Substitutions in an antibody Fv against a CENP-V/GFA domain-containing protein

The target is a CENP-V/GFA domain-containing protein: MSEAPATEHGQCLCGAVGFTATLGAREFGVCHCSMCRRWSGGAFMAVECTDIAFENEQRLGVYSSSKWGERCFCKNCGSTLVWRSKDGKHFAVSLQAFDKPSSFTFVQQIFTDEKPSSYSFAQTTQNMTGPEFIAMITSAEH

The starting Fv, with each chain numbered sequentially: VH: QVQLVQSGAEVKKPGSSVKVSCKASGGTSKKDETHWVRQAPGQGLEWIGRIVDQSGETNYNQKFKGRATITADKSTSTAYMELSSLRSEDTAVYYCARDTMSPKSDETYWGQGTLVTVSS VL: QIQLTQSPSSLSASVGDRVTITCSASSSVFYAYWYQQKPGKAPKAWIYYTTKKASGVPSRFSGSGSGTDYTLTISSLQPEDFATYYCQQDMMNPDTFGGGTKVEIK

Structure prediction before any mutation:
């Protein structure tokens, strides 16, 4: 049986920026790096997606955060929406922006060495430090 | 291949401003960025800021807050960096550097540099 | 901001020597970038995305590392490799460069 890639709808808090994302797996991970925490205002819970289509980009804000990536948000309400690679190959979509965030399974935490010690998650997940995650991602480019 | 050609050397007095240009030729992408980096005599490289050429989005090193202004003219493929309230420690070679995105290579291309000398 | 510390600040080596230059970041970065600068010239892209050689870079150059520790290696130093090498990060604003490593031929 050939299955079409799953898609899911989401939006910012005020509704000005809506999107449809094509999922990889129905899973999410948490990034604890300082950039993601400062940008999102917390532990960045993200769904890896293969594509995203915005309904309109008029109110979409884009911040070029590095040579490789940019961070998308709503210019009207400030909602964190997507980190995406500039080459168009990688999308980390805010779990909380999806219409049905409870439909995703929590499977991974990354940059665990940068997580504030004041909190933790109860779920058993696959955990990686920043160096471990970077090594995995850069070796996969081979 | 991208080539960057910068405007010529300038000698400026303290308190004045300088505007350096950087004209790009060759393939481009909507996500290309032009960075400005300076190098004082005998010193290392110091990032000033950058612009996303198509959108005009800018970002600056806090050190240059209020003195540096980076702009781009899409119709001429030219980026500009203006530095105001010049002082002797601003004497440096100013480089533009363009980050490109391509299927084969995402390497950075550098202009030839523009010497700005600030002296009374 | 993320500080990059290069070591050594300078070195002198013979043709044919293996040369190793390190770049240590104050916090984790995704990629390191390396530039070669010869006296009186603009920097040139040398290594991007930690390991990828820019156009025209000889095979004796390699980049490696992850997280906070990155390395540029010249497997067999040649006279034309006399230059200053800079590492760079772009994970966090502002972009920062290492202090440079000047490589001199004995």

All structures and outcomes here are computed predictions, not laboratory measurements.

1. Is tyrosine in place of heavy-chain Lys31 worth keeping? Prediction: No, modelled binding falls sharply, and the starting Fv remains the working design. The lysine forms a salt bridge with target Glu70 and rests against target Lys86, although it lies near the like charge of target Arg84. The mutant cannot be placed reliably on the target. Losing the charge that pairs with Glu70 is a plausible cause, as is the bulk of the ring.

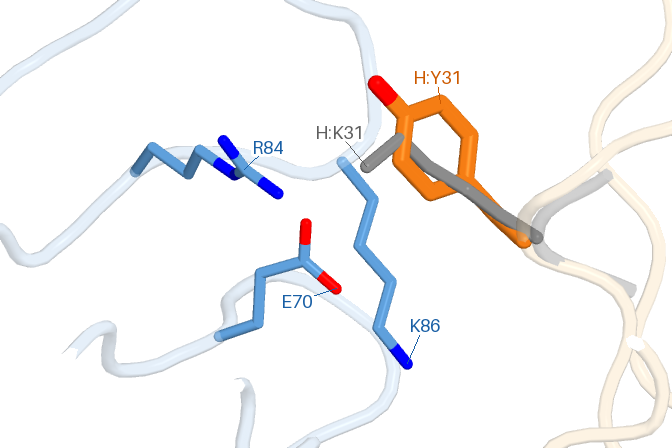
Tyrosine in place of heavy-chain Lys31 near target Glu70, Arg84 and Lys86, with the old side chain gray, the new one orange and target residues blue. In every panel, a dashed line is a polar contact in that particular model; the text goes by what most predictions agree on, which may be fewer bonds.

2. Do lysine in place of heavy-chain Glu33 and isoleucine in place of heavy-chain Thr100 make a better binder? Prediction: No, a far poorer one is expected, and both are dropped. Glu33 hydrogen-bonds to target Ser64 and pairs with target Lys86, while Thr100 only grazes target Lys67. No dependable structure emerges. Repulsion between the new lysine and Lys86 seems likely, but the two substitutions cannot be separated.

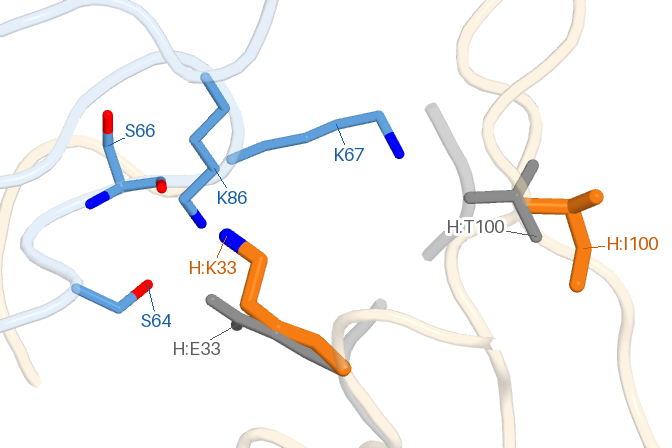
Heavy-chain Lys33 and Ile100, overlaid on the earlier pose, near target Ser64, Ser66, Lys67 and Lys86.

3. Where does a mutant with phenylalanine in place of both heavy-chain Met101 and light-chain Met92 land? Prediction: Below the working design, which stands. Met101, in CDR-H3, lies against target Lys86 and Asp87, and Met92, in CDR-L3, brushes target Ser34 and Met35. Rigid rings may fit less easily than flexible methionines, but the mutant's placement is too uncertain to show this.

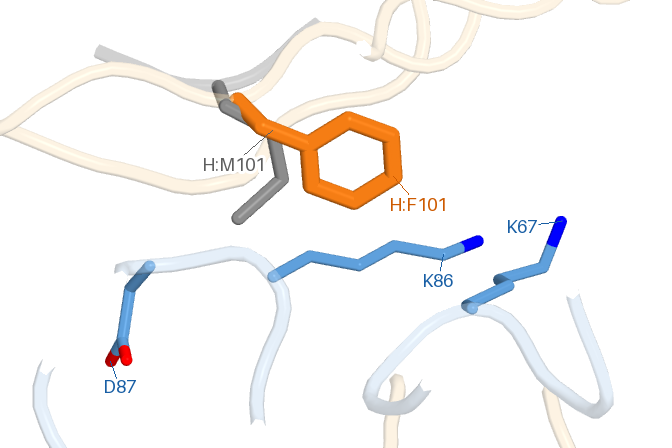
Phenylalanine in place of heavy-chain Met101, near target Lys67, Lys86 and Asp87.

4. Is phenylalanine in place of light-chain Met92 worth adopting alone? Prediction: No, computed binding declines, and methionine stays. Its light contact with target Ser34 and Met35 gives way to a complex with no trustworthy arrangement. The ring is therefore unfavorable in this background even without the heavy-chain substitution.

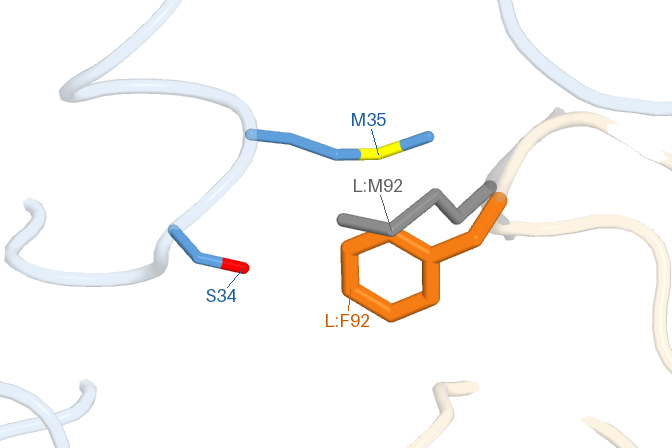
Phenylalanine in place of light-chain Met92, near target Ser34 and Met35.

5. Does the binder improve with serine in place of heavy-chain Lys31, tyrosine in place of heavy-chain Glu57 and arginine in place of light-chain Tyr31? Prediction: No, it is expected to bind far more poorly, and none is kept. Besides the salt bridge to target Glu70, the original residues supply packing against target Tyr63 (from Glu57) and target Trp68 (from Tyr31). The new contacts cannot be read reliably. Both mutants lacking Lys31 fare badly, which suggests it matters, though any of these substitutions could contribute.

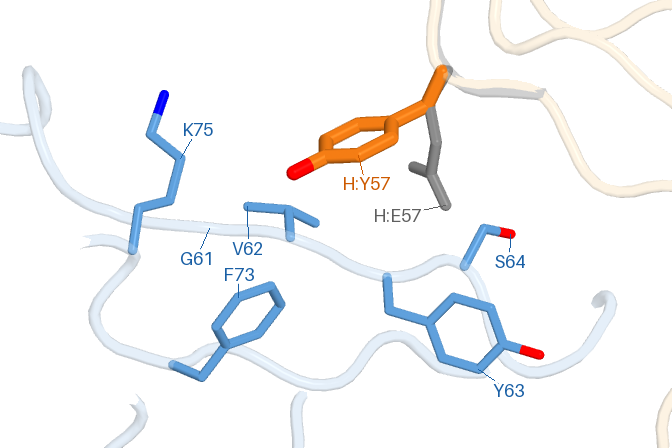
Tyrosine in place of heavy-chain Glu57, overlaid on the earlier pose, near target Val62, Tyr63, Ser64 and Phe73.

6. Where does phenylalanine in place of light-chain Tyr31 land relative to the working design? Prediction: Above it, and the substitution is carried forward. The CDR-L1 tyrosine touches target Trp68 and Thr138 and hydrogen-bonds to target Glu141. Phenylalanine gives up that bond and sits against target Trp68 and Ile134, while light-chain Ser66 gains contact with target Pro131. This largely nonpolar patch appears to suit a ring without a hydroxyl.

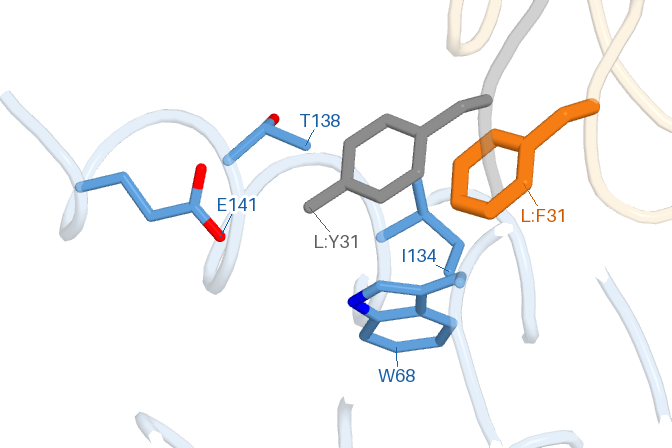
Phenylalanine in place of light-chain Tyr31, near target Trp68, Ile134, Thr138 and Glu141.

7. Is glutamine in place of heavy-chain Glu57 worth keeping? Prediction: Yes, modelled binding improves, and it joins the working design. The CDR-H2 glutamate already lies against target Tyr63 and hydrogen-bonds to the backbone of target Ser64. Glutamine retains these contacts and adds a bond to the backbone of target Val62, while heavy-chain Arg50 gains one to Ser64. An amide can donate as well as accept hydrogen bonds, which probably suits the exposed backbone of this strand.

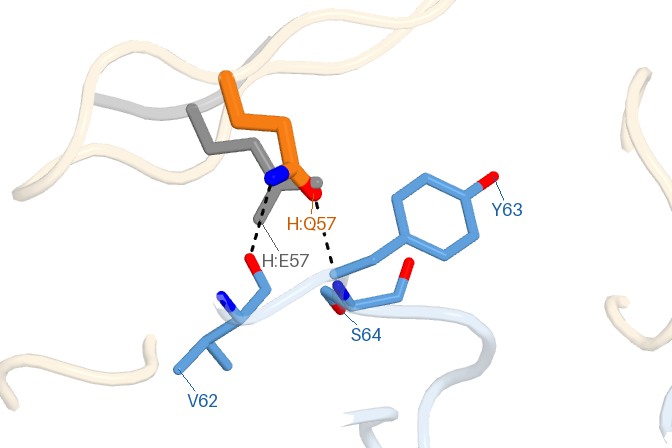
Glutamine in place of heavy-chain Glu57, near target Val62, Tyr63 and Ser64.

8. Does a light chain with leucine in place of Ala32, lysine in place of Met91 and phenylalanine in place of Met92 give a better binder? Prediction: Yes, stronger binding is expected, and all three are adopted. Lys91 keeps the methionine's contact with target Met35, adding a hydrogen bond to target Ser34 and a salt bridge with target Glu114. Phe92 settles against Ser34 and Met35, whereas Met92 only skimmed target Arg38. Position 32 makes no lasting target contact either way, and heavy-chain Asp106 loses its backbone bond to target Lys67. The new charge pair is an appealing explanation, but no substitution earns sole credit. Since Phe92 alone was unfavorable earlier, context seems to matter.

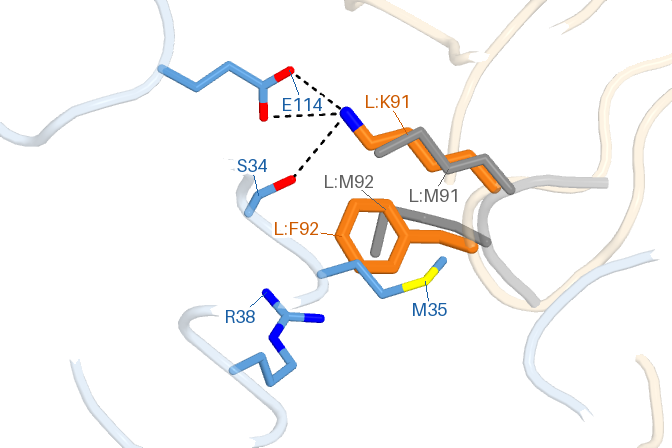
Lysine and phenylalanine in place of light-chain Met91 and Met92, near target Ser34, Met35, Arg38 and Glu114.

9. Where does the mutant with phenylalanine in place of heavy-chain Met101 and glycine in place of heavy-chain Pro103 land? Prediction: On par with the working design, so neither is kept. The ring preserves the methionine's contact with target Lys86 and also reaches target Lys67, while position 103 has no steady contact before or after. The added packing may be worth little, or a more flexible loop may offset it.

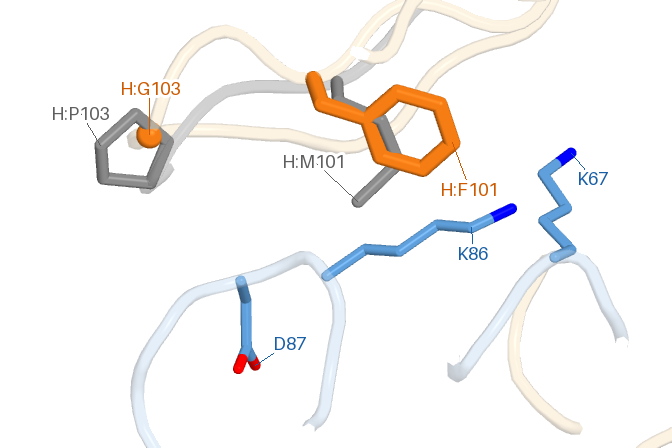
Phenylalanine and glycine in place of heavy-chain Met101 and Pro103, near target Lys67, Lys86 and Asp87.

10. Is asparagine in place of heavy-chain Thr34 worth adopting? Prediction: Not especially; computed binding barely changes, and threonine stays. Neither residue engages the target steadily from this CDR-H1 position. Shifts elsewhere, including loss of the bond between heavy-chain Gln57 and target Val62, have little net effect, so that bond alone may not explain the earlier benefit of glutamine.

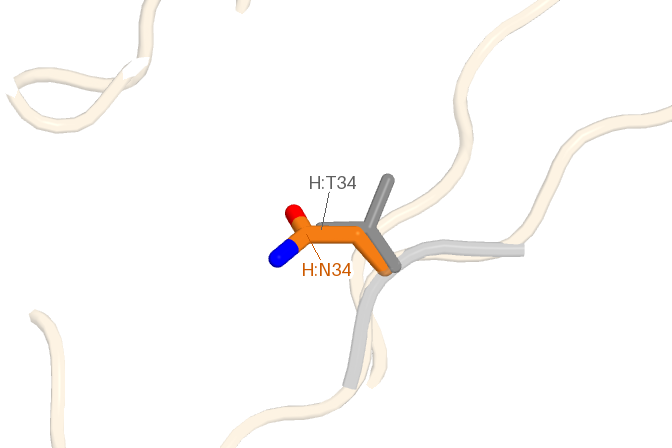
Asparagine in place of heavy-chain Thr34, with no target residue close enough to draw.

11. Does tyrosine in place of both heavy-chain Met101 and heavy-chain Asp106 make a better binder? Prediction: Yes, modelled binding is stronger, and both are carried forward. Tyr101 maintains contact with target Lys86, lies along target Lys67 and hydrogen-bonds to its backbone. Tyr106 also presses against Lys67, where the aspartate had no steady contact. Light-chain Tyr49 gains a bond to that lysine's backbone, and light-chain Asp90 gains packing against it. Aromatic rings suit a lysine's long hydrocarbon stem, so enclosing Lys67 probably helps, though each tyrosine's share is unknown.

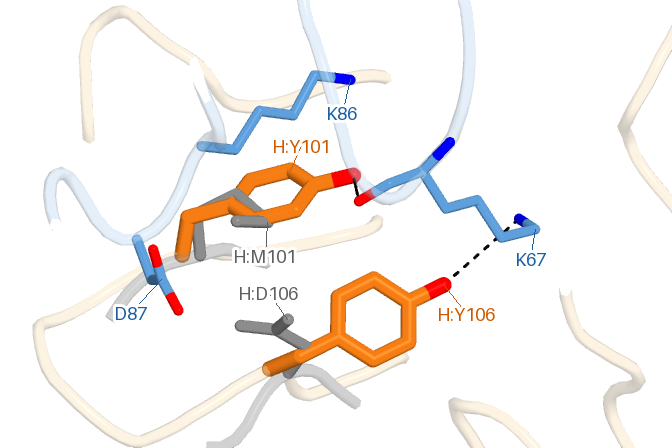
Tyrosines in place of heavy-chain Met101 and Asp106, near target Lys67, Lys86 and Asp87.

12. Where does asparagine in place of heavy-chain Ser55 land? Prediction: Level with the working design, which is retained. The CDR-H2 serine has no consistent target contact, and asparagine only just reaches target Val62. The position seems too peripheral for this small polar exchange to matter.

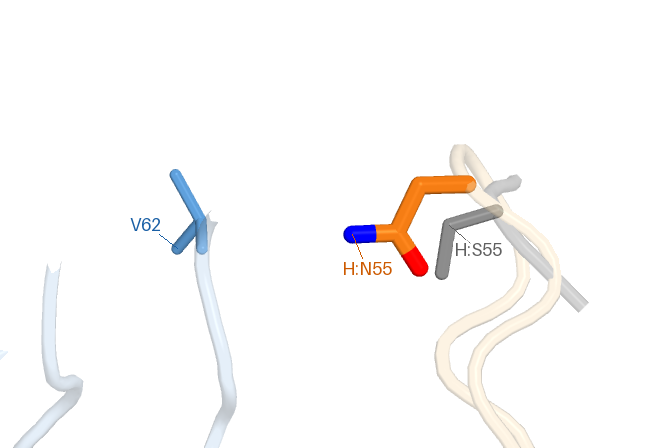
Asparagine in place of heavy-chain Ser55, near target Val62.

13. Is glutamate in place of light-chain Asp95 worth keeping? Prediction: Not especially; expected binding hardly moves, and aspartate stays. The longer side chain turns a glancing contact with target Lys67 into a salt bridge. That lysine already pairs with heavy-chain Asp99, so another acidic partner may add too little to repay the cost of shedding water.

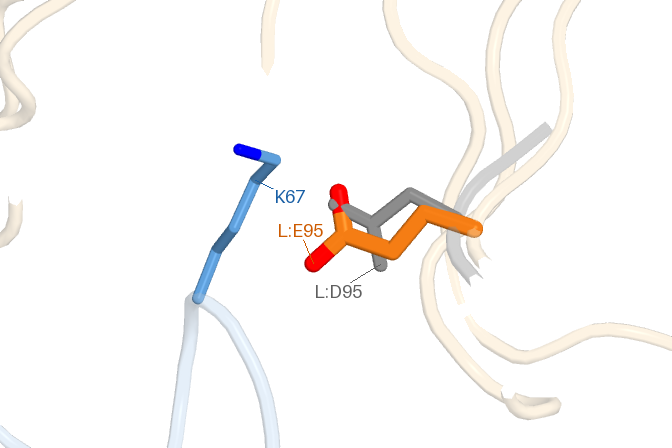
Glutamate in place of light-chain Asp95, near target Lys67.

14. Is the mutant with arginine in place of heavy-chain Asp99 a better binder? Prediction: No, it is modelled as far poorer and is discarded. The CDR-H3 aspartate forms a salt bridge with target Lys67, and with arginine there the complex has no reliable arrangement. A larger, positive side chain probably both removes the attraction and repels the lysine.

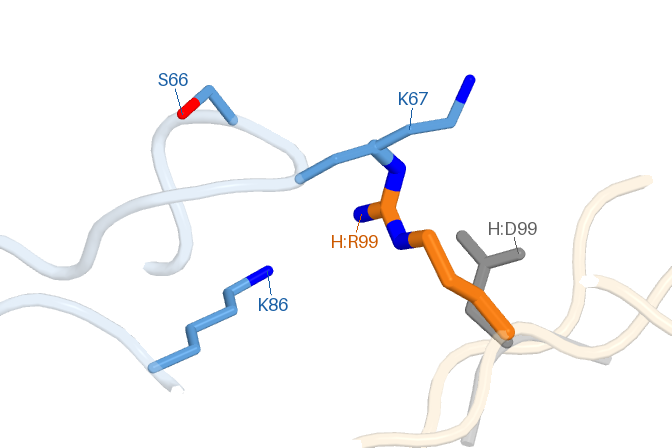
Arginine in place of heavy-chain Asp99, near target Ser66, Lys67 and Lys86.

15. Where do phenylalanine in place of heavy-chain Glu33 and glutamine in place of light-chain Phe92 leave the binder? Prediction: On par with the working design, and neither is adopted. Phe33 trades the hydrogen bond to target Ser64 and the salt bridge with target Lys86 for packing against target Ser64 and Ser66. Gln92 lets go of target Ser34 and Met35. Meanwhile, heavy-chain Lys31 gains hydrogen bonding with Lys86 and no longer sits close to target Arg84. These gains may balance the losses, and neither Glu33 nor Phe92 appears indispensable.

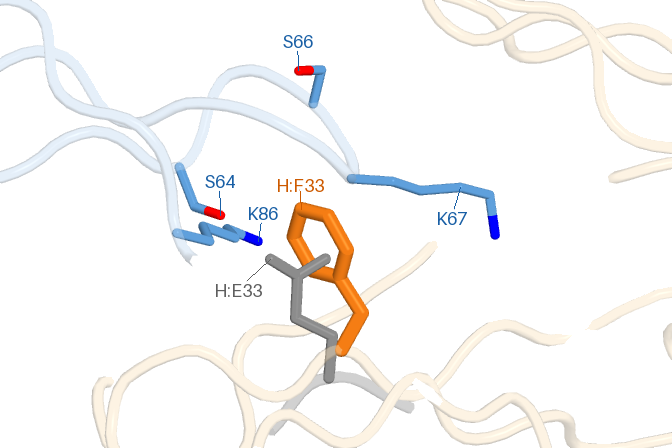
Phenylalanine in place of heavy-chain Glu33, near target Ser64, Ser66, Lys67 and Lys86.

16. Is tyrosine in place of light-chain Phe92 worth adopting? Prediction: Not especially; computed binding is about the same, and phenylalanine stays. Packing against target Ser34 and Met35 is replaced by a hydrogen bond to Ser34, apparently an even exchange.

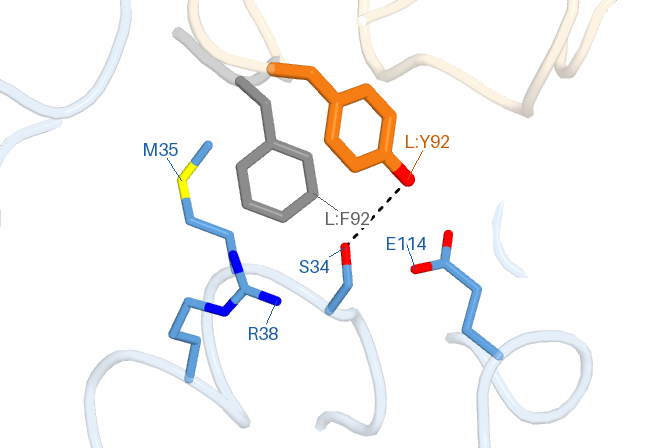
Tyrosine in place of light-chain Phe92, near target Ser34, Met35, Arg38 and Glu114.

17. Do tyrosine in place of heavy-chain Glu33, glycine in place of light-chain Tyr49 and threonine in place of light-chain Asp95 make a better binder? Prediction: No, a far poorer one is expected, and all are dropped. Tyr33 only grazes the glutamate's former partners, target Ser64 and Lys86. Gly49 loses the bond to the backbone of target Lys67 and the packing against target Trp68, and Thr95 loses a faint contact with Lys67. Heavy-chain Arg50 and Gln57 also lose bonds to Ser64. Because a ring at position 33 was tolerated earlier, removing Tyr49 is a reasonable suspect, but it is not tested alone.

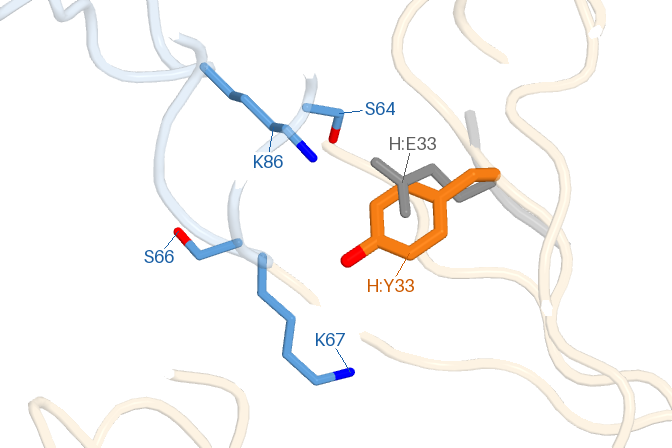
Tyrosine in place of heavy-chain Glu33, near target Ser64, Ser66, Lys67 and Lys86.

The best design overall is mutant 11, which carries heavy-chain Gln57, Tyr101 and Tyr106 with light-chain Phe31, Leu32, Lys91 and Phe92. It is predicted to bind far better than the starting Fv, and its interface is modelled with confidence.

Its sequence: VH: QVQLVQSGAEVKKPGSSVKVSCKASGGTSKKDETHWVRQAPGQGLEWIGRIVDQSGQTNYNQKFKGRATITADKSTSTAYMELSSLRSEDTAVYYCARDTYSPKSYETYWGQGTLVTVSS VL: QIQLTQSPSSLSASVGDRVTITCSASSSVFFLYWYQQKPGKAPKAWIYYTTKKASGVPSRFSGSGSGTDYTLTISSLQPEDFATYYCQQDKFNPDTFGGGTKVEIK

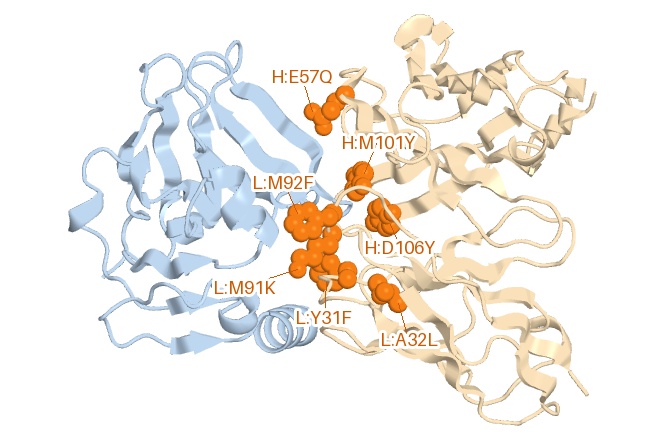
The final complex, with the target pale blue, the binder pale orange and side chains that differ from the start as orange spheres.

The predictions favor a binder that surrounds target Lys67. Heavy-chain Asp99 supplies the opposite charge, while heavy-chain Tyr101 and Tyr106 and light-chain Tyr33, Tyr49 and Asp90 supply packing or hydrogen bonds to its backbone. Next to it, target Trp68 and Ile134 suit a nonpolar ring at light-chain position 31. The target strand from Val62 to Ser64 suits hydrogen-bonding side chains, with glutamine preferred to glutamate at heavy-chain position 57, alongside heavy-chain Arg50 and Asn59. Lysines at heavy-chain position 31 and light-chain position 91 complement target Glu70 and Glu114, although Lys91, like the two new tyrosines, is supported only in combination.

The predictions argue against a positive charge at heavy-chain position 99 and against giving up heavy-chain Lys31. Less certainly, they disfavor lysine at heavy-chain position 33 and removal of the ring at light-chain position 49. Light-chain position 92 appears tolerant in the final background. Little predicted binding is gained from small polar exchanges at the margins, or from another salt bridge to a target lysine that already has a partner.